Student: The target is an AraC-type DNA-binding protein from Lewinellaceae: MQEQTLYIDDMVCYRCILVVEQLLKEAGWKILEIELGYVRAIPPTANISLQGLSDGLRKVGLRLRQDGHNLITQVKGIIIEYVYDDLATMDIPLSEIIVREVEMSYSYVSRHFSSSEQRTIEEFYQLHRIERAKRLLFQTNTNIKSVAQRLKYKSPGHFSASFRKLTGETPSDFRAKGNYKPQPIDKL

The starting nanobody, numbered sequentially, is: QVQLQESGGGLVQPGGSLRLSCAASGSIFEVNNAGWYRQTPGNQRELVATITKRRRTYYADSLKGRFTISRENAENTVYLQMNSLKPEDTAIYYCKYYITDANELGYDYWGQGTQVTVSS

Modelled complex:
Amino acid sequence: MQEQTLYIDDMVCYRCILVVEQLLKEAGWKILEIELGYVRAIPPTANISLQGLSDGLRKVGLRLRQDGHNLITQVKGIIIEYVYDDLATMDIPLSEIIVREVEMSYSYVSRHFSSSEQRTIEEFYQLHRIERAKRLLFQTNTNIKSVAQRLKYKSPGHFSASFRKLTGETPSDFRAKGNYKPQPIDKL
Amino acid sequence: QVQLQESGGGLVQPGGSLRLSCAASGSIFEVNNAGWYRQTPGNQRELVATITKRRRTYYADSLKGRFTISRENAENTVYLQMNSLKPEDTAIYYCKYYITDANELGYDYWGQGTQVTVSS
Repeated sequence: MQEQTLYIDDMVCYRCILVVEQLLKEAGWKILEIELGYVRAIPPTANISLQGLSDGLRKVGLRLRQDGHNLITQVKGIIIEYVYDDLATMDIPLSEIIVREVEMSYSYVSRHFSSSEQRTIEEFYQLHRIERAKRLLFQTNTNIKSVAQRLKYKSPGHFSASFRKLTGETPSDFRAKGNYKPQPIDKL
Repeated sequence: QVQLQESGGGLVQPGGSLRLSCAASGSIFEVNNAGWYRQTPGNQRELVATITKRRRTYYADSLKGRFTISRENAENTVYLQMNSLKPEDTAIYYCKYYITDANELGYDYWGQGTQVTVSS
């Protein structure tokens, strides 16, 4: 059987990877690679109907694209991966990764993202950086400087300002309260 | 502490191939991302390729299809396979590791560099 790439709309959280993996395995697919927004897999038969997989995905809030990939879903997945896999530590600007992966100009991608999402790529990126910051502050003993460094802020001051802008409180106050309730990555 | 040992550089003819390797040893809790950079005299170090801990790869545009990065996690080693080498690939190649500790602190480690020379 020849491999196929399946593009999946709204697949922008790591929990979604587990759900998609289970659905594909139950349908007899052999998974070669699975990432936010797509999966490469070998179908169990040469002419498998995708209707059953599509129906299963809809039950969990996901949508299968049959002839390509959803640009916005792909861009969201790139941003989330950039944040959670620490890609900023490797001197790759987010904009360069987006352009290379989607093979469209940044201005086209940026305009379509803003129109579709009612927020910019930069705003979406900052939301995820701050959500990751909350998780680091809540789940670890690392200090504020180290969180800022891990997430590649210019300084602890820039980090604290961004954190307060998006959450309403300083990183130190957030940690001291200890009442963090994690947001699902896909609902940001 | 962490030591990086690069190898595989040298002199090669145009169209030739080299395989660089970079082994990390010492007090290593968790290797995160790794990559290769290169530098010519008078220029800034430029990214060549990155591989994430989940083995997703990223390459600079100018290298399209000629270079392949890979990693062997059991030996904390990252590789750069360089094919179809050109004189403009002549540079010092550096590996970089981003390594995290048990407290989620991250640190950059750089190799000493290995010279790749493609004769003109």

Tutor: Every structure and effect here comes from a computer model, not a measurement.

Student: Is the binder worse after Thr50 to Lys and Glu104 to Asp? Thr50 rests on the target's Met90 and Ile92; Glu104 touches its Leu136 and Thr140 and pairs with Arg150.

Tutor: Yes, predicted binding is far worse, with no reliable placement. Lysine may put charge against a greasy patch, and aspartate has less reach.

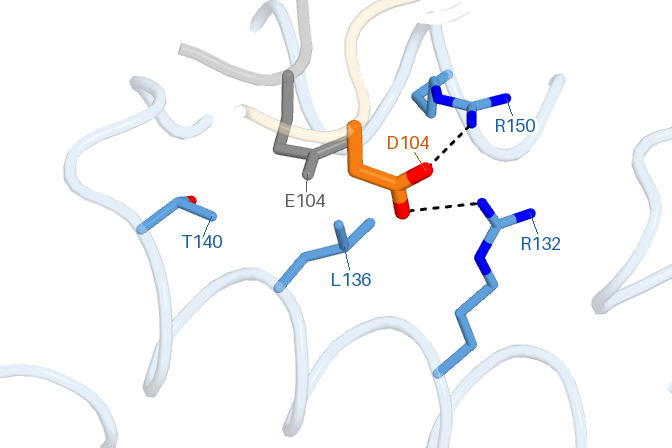
Glu104 to Asp near target Arg132, Leu136, Thr140 and Arg150, with the old side chain gray, the new orange and the target blue. Throughout, dashed lines are the polar contacts of just the one model drawn; only those that persist from model to model count as bonds in the text.

Student: What's the likely effect of Asn32 to His and Tyr58 to Asp? Asn32 hydrogen-bonds to target Asp86, while Tyr58 covers target Ile92 and Ile97.

Tutor: Likely a large loss, and the docking becomes uncertain. Aspartate probably covers those isoleucines poorly, though histidine may share the blame.

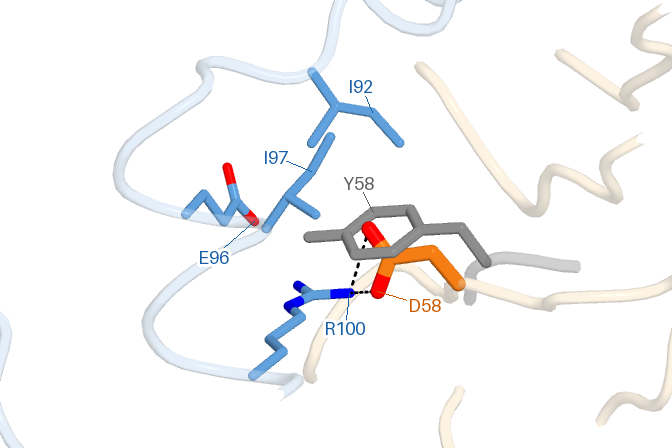
Tyr58 to Asp beside target Ile92, Glu96, Ile97 and Arg100.

Student: Do Ala34 to Met and Tyr58 to Phe improve binding? Ala34 grazes target Met90, and Tyr58 has its isoleucine contacts.

Tutor: No, modelled binding falls sharply, leaving no trustworthy pose. The ring survives, so methionine's bulk or the missing hydroxyl could be responsible.

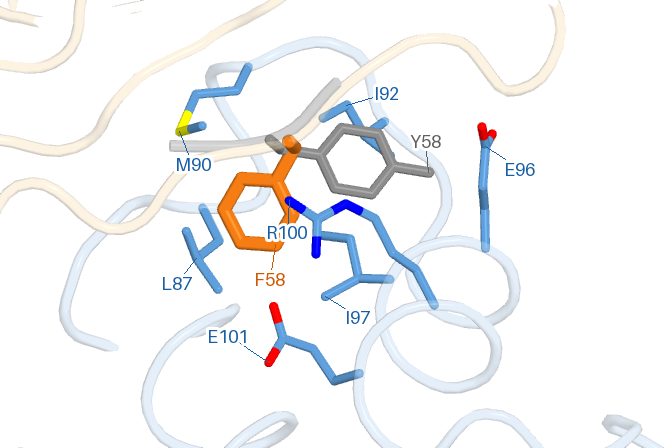
Tyr58 to Phe near target Met90, Ile92, Ile97 and Glu101.

Student: Is Lys96 to Leu with Tyr98 to Met an upgrade? Lys96 meets the target's Thr89 backbone, Met90 and Asp91; Tyr98 leans on its Asp86 and Thr89.

Tutor: No, it's a steep predicted downgrade with no settled arrangement. Leucine cannot replace lysine's hydrogen bond or salt bridge, which may matter here.

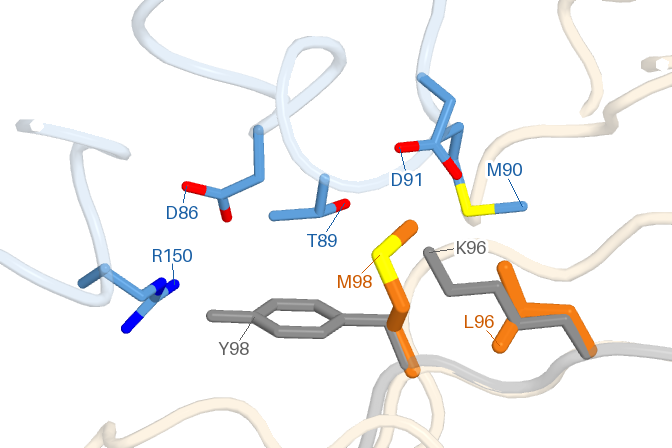
Lys96 to Leu and Tyr98 to Met, laid onto the earlier pose, near target Asp86, Thr89, Met90 and Asp91.

Student: Does a variant with Tyr58 to Trp and Tyr98 to Arg bind less well? Those tyrosines contact target Ile92 and Ile97, and Asp86 and Thr89, respectively.

Tutor: Yes, much less well in the model, which cannot place it reliably. Either longer side chain might fit badly.

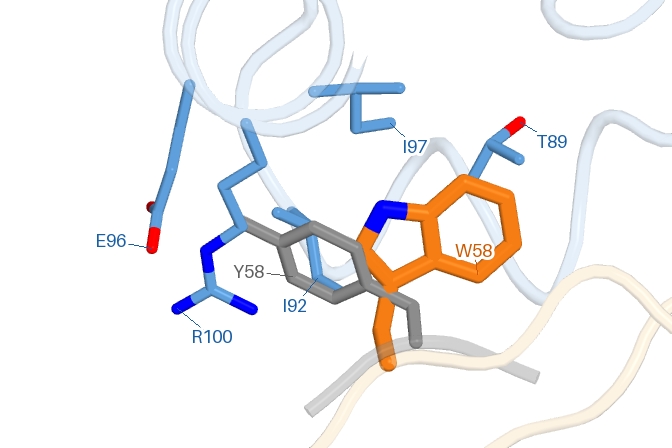
Tyr58 to Trp near target Ile92, Glu96, Ile97 and Arg100.

Student: Would you expect Ala34 to Gly and Arg56 to Asn to destabilise the complex? Ala34 brushes target Met90; Arg56 forms salt bridges with target Glu81 and Glu101.

Tutor: Yes, it's likely destabilised. Asn56 hydrogen-bonds to Glu81, Gly34 makes no lasting contact, and binder Asn32 loses its bond to Asp86. A neutral amide probably cannot replace arginine between these acids.

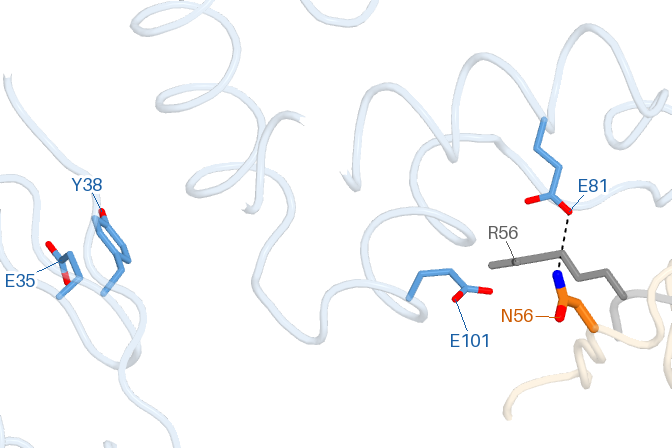
Arg56 to Asn near target Glu81 and Glu101.

Student: Is the binder worse after Arg56 to Leu and Asn103 to Asp? Arg56 bridges those glutamates, and Asn103 skims target Thr142.

Tutor: Yes, far worse by prediction, without a dependable pose. Removing positive charge and adding negative charge plausibly suits this acidic surface poorly.

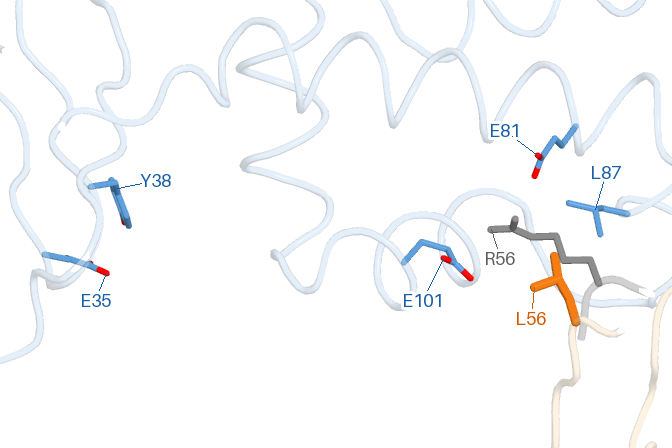
Arg56 to Leu near target Glu81, Leu87 and Glu101.

Student: What should Asn33 to Ser and Asp108 to Ser do? Asn33 hydrogen-bonds to the target backbone at Asp85 and Asp86 and touches Met90; Asp108 just reaches target Thr89.

Tutor: Likely weaken binding. Ser33 only brushes Asp85 and Met90, Ser108 has no steady partner, and binder Tyr37 no longer rests on target Asp91. Serine may be too short at 33.

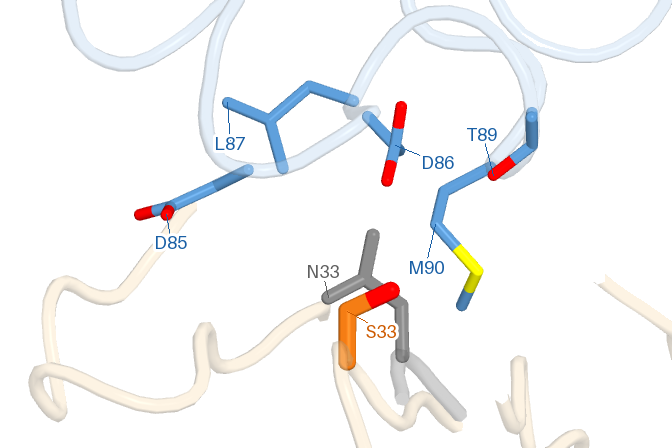
Asn33 to Ser near target Asp85, Asp86 and Met90.

Student: Do Asn33 to Asp and Leu105 to Met help? Asn33 has those backbone bonds, and Leu105 lies against target Ser146.

Tutor: No, predicted binding is much worse and the placement unclear. Aspartate loses the amide's hydrogen-bond donor and may repel the target's Asp85 and Asp86.

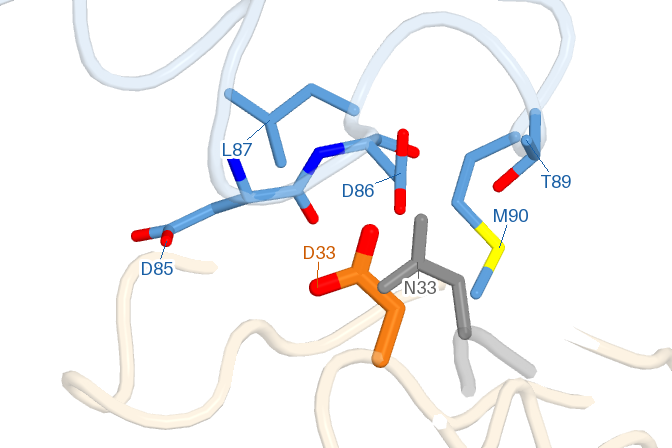
Asn33 to Asp near target Asp85, Asp86 and Met90.

Student: Is Arg56 to Asn with Gly106 to Leu an upgrade? Arg56 pairs with target Glu81 and Glu101; Gly106 has no consistent contact.

Tutor: No, it's a large computed downgrade with no credible pose. Asn56 fared less badly alongside Gly34, so leucine may add trouble, perhaps by constraining CDR3.

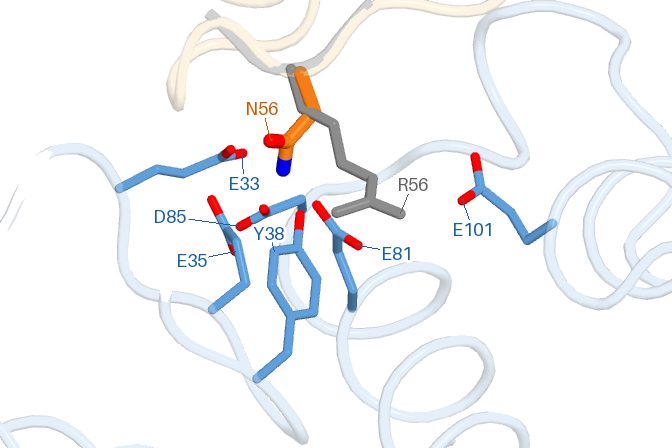
Arg56 to Asn, laid onto the earlier pose, near target Glu81 and Glu101.

Student: Does Thr50 to Val with Arg54 to Lys bind less well? Thr50 touches target Met90 and Ile92; Arg54 pairs with target Glu35 and Asp85.

Tutor: No, it's predicted to bind better and becomes the incumbent. Val50 keeps threonine's contacts, while Lys54 retains only Asp85. Binder Leu105 gains target Thr142, and binder Glu104 loses its salt bridge to Arg150. Swapping a hydroxyl for a methyl plausibly suits the greasy patch, though neither mutation is isolated.

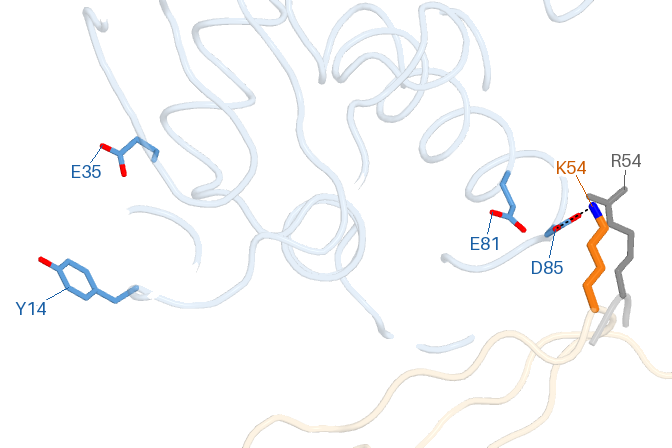
Arg54 to Lys near target Glu35 and Asp85.

Student: Would Asn33 to Tyr and Ala102 to Arg destabilise that complex? Asn33 meets the target's Asp85 and Asp86 backbone and Met90; Ala102 has no regular partner.

Tutor: No, it's likely stabilised, and both carry forward. Tyr33 lies against Thr89 and Met90, hydrogen-bonding to their backbone and Thr89's side chain. Binder Asn32 switches from Asp86 to Asp85, binder Lys53 pairs with Asp85, and binder Tyr37 lets go of Asp91. Arg102 makes no stable contact, so tyrosine's combined packing and bonding seems the likelier cause.

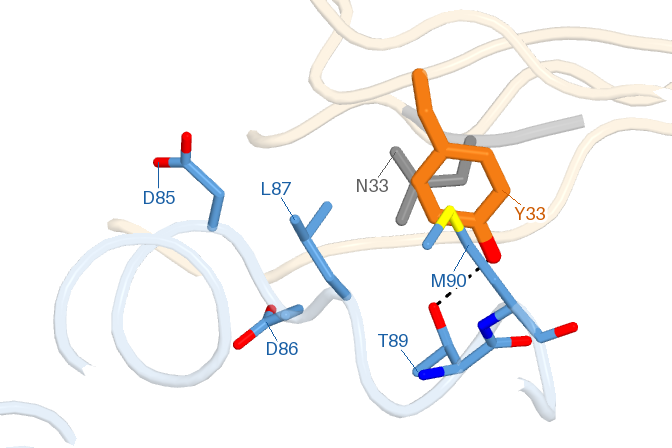
Asn33 to Tyr near target Asp85, Asp86, Thr89 and Met90.

Student: Is the binder worse after Arg55 to Gly and Tyr98 to His? Arg55 holds nothing steadily; Tyr98 now hydrogen-bonds to target Asp86 and touches it and Thr89.

Tutor: No, modelled binding improves, making this the incumbent. His98 keeps the same contacts and Gly55 adds none, so contacts don't explain the gain.

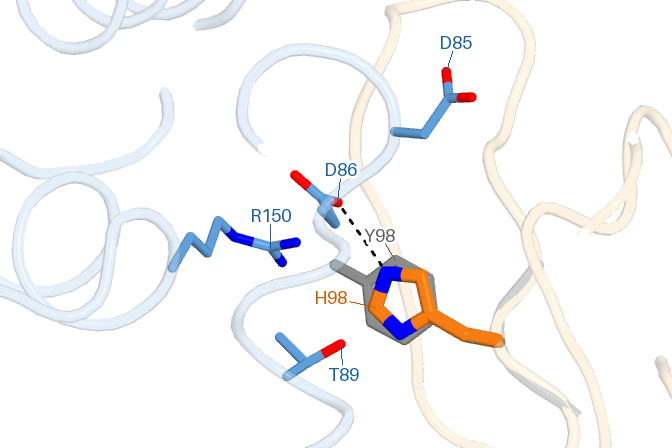
Tyr98 to His near target Asp86 and Thr89.

Student: What's the likely effect of Tyr33 to Trp and Tyr59 to Thr? Tyr33 grips target Thr89 and Met90; Tyr59's backbone bonds to target Arg100.

Tutor: Likely no real change, so the incumbent stays. Trp33 loses the backbone bonds but still touches both residues, bonds to Thr89 and reaches Leu87. Thr59 keeps its backbone bond, and binder Tyr58 gains Arg100. Extra packing may offset the lost bonds.

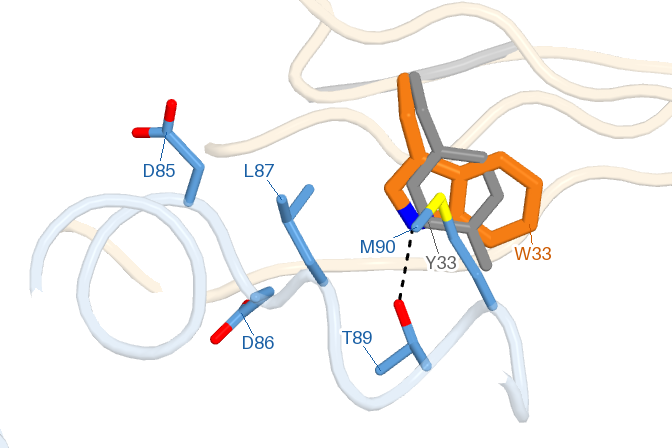
Tyr33 to Trp, with the old binder laid onto the new pose, near target Leu87, Thr89 and Met90.

Student: Do Tyr33 to Ala and His98 to Phe improve binding? Tyr33 holds target Thr89 and Met90; His98 bonds to target Asp86 and touches Thr89.

Tutor: No, predicted binding drops heavily and the pose shifts. Ala33 keeps only Met90. Phe98 touches Asp86, Thr89 and Arg150 but cannot hydrogen-bond, and binder Asn32 and Lys53 release Asp85. Losing polar anchors and a large ring probably outweighs the new contacts.

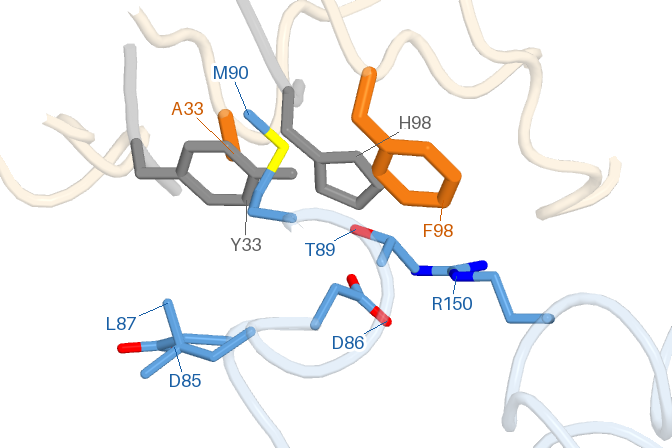
Tyr33 to Ala and His98 to Phe near target Asp86, Thr89, Met90 and Arg150.

Student: Is Tyr33 to Ser with Glu104 to Asn an upgrade? Tyr33 has the same grip, and Glu104's backbone now bonds to target Arg132.

Tutor: No, it's a major predicted downgrade. Asn104 preserves that bond, but Ser33 merely skims Leu87 and Met90. Binder Tyr58 trades Met90 for Arg100, while binder Tyr37 and Val50 regain Asp91 and Ile92. The missing ring is the likelier cause.

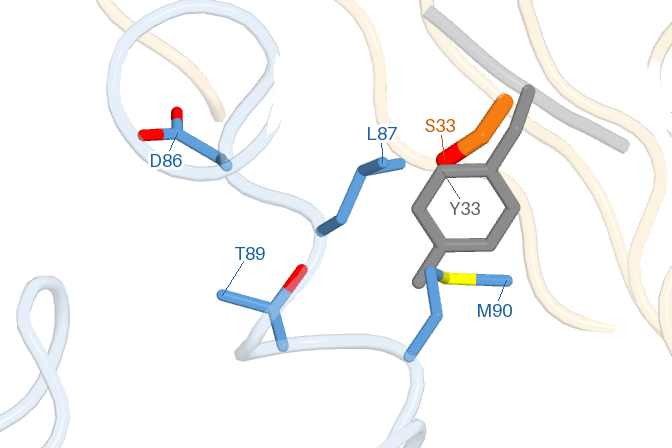
Tyr33 to Ser near target Leu87, Thr89 and Met90.

Student: Which design is best overall?

Tutor: The one carrying Tyr33, Val50, Lys54, Gly55, His98 and Arg102, predicted to bind far better than the start, with a confidently modelled interface: QVQLQESGGGLVQPGGSLRLSCAASGSIFEVNYAGWYRQTPGNQRELVAVITKKGRTYYADSLKGRFTISRENAENTVYLQMNSLKPEDTAIYYCKYHITDRNELGYDYWGQGTQVTVSS

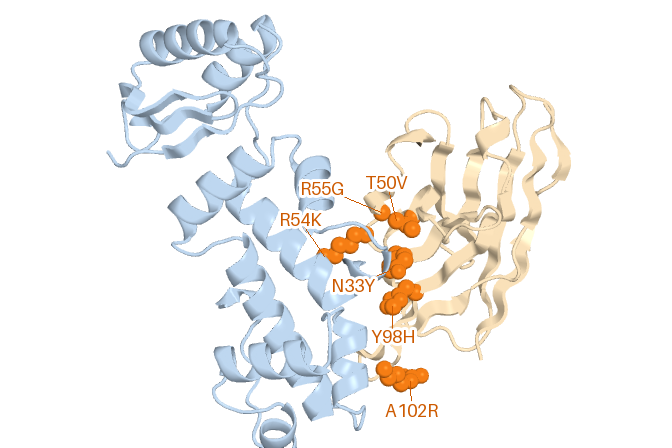
The final complex, with the target pale blue, the binder pale orange and side chains differing from the start as orange spheres.

Student: What does this target want from a binder?

Tutor: The predictions favor nonpolar cover for its Met90, Ile92 and Ile97, supplied by binder Leu47, Val50 and Tyr58. Against its Thr89 and Met90, they favor a large hydrogen-bonding ring at binder position 33, tyrosine or tryptophan. Its acids suit positive partners: Arg56 for Glu81 and Glu101, and Lys53 for Asp85. Binder Lys96 bonds to the Thr89 backbone, and a polar ring at 98, histidine in the best design, serves Asp86. Binder positions 59 and 104 bond through their backbones, so their side chains may matter less.

The predictions argue against small or acidic residues at 33, lysine at 50, removing the charge at 56 or 96, and replacing Tyr58. Since the mutations all come in pairs, each single-position preference remains an inference.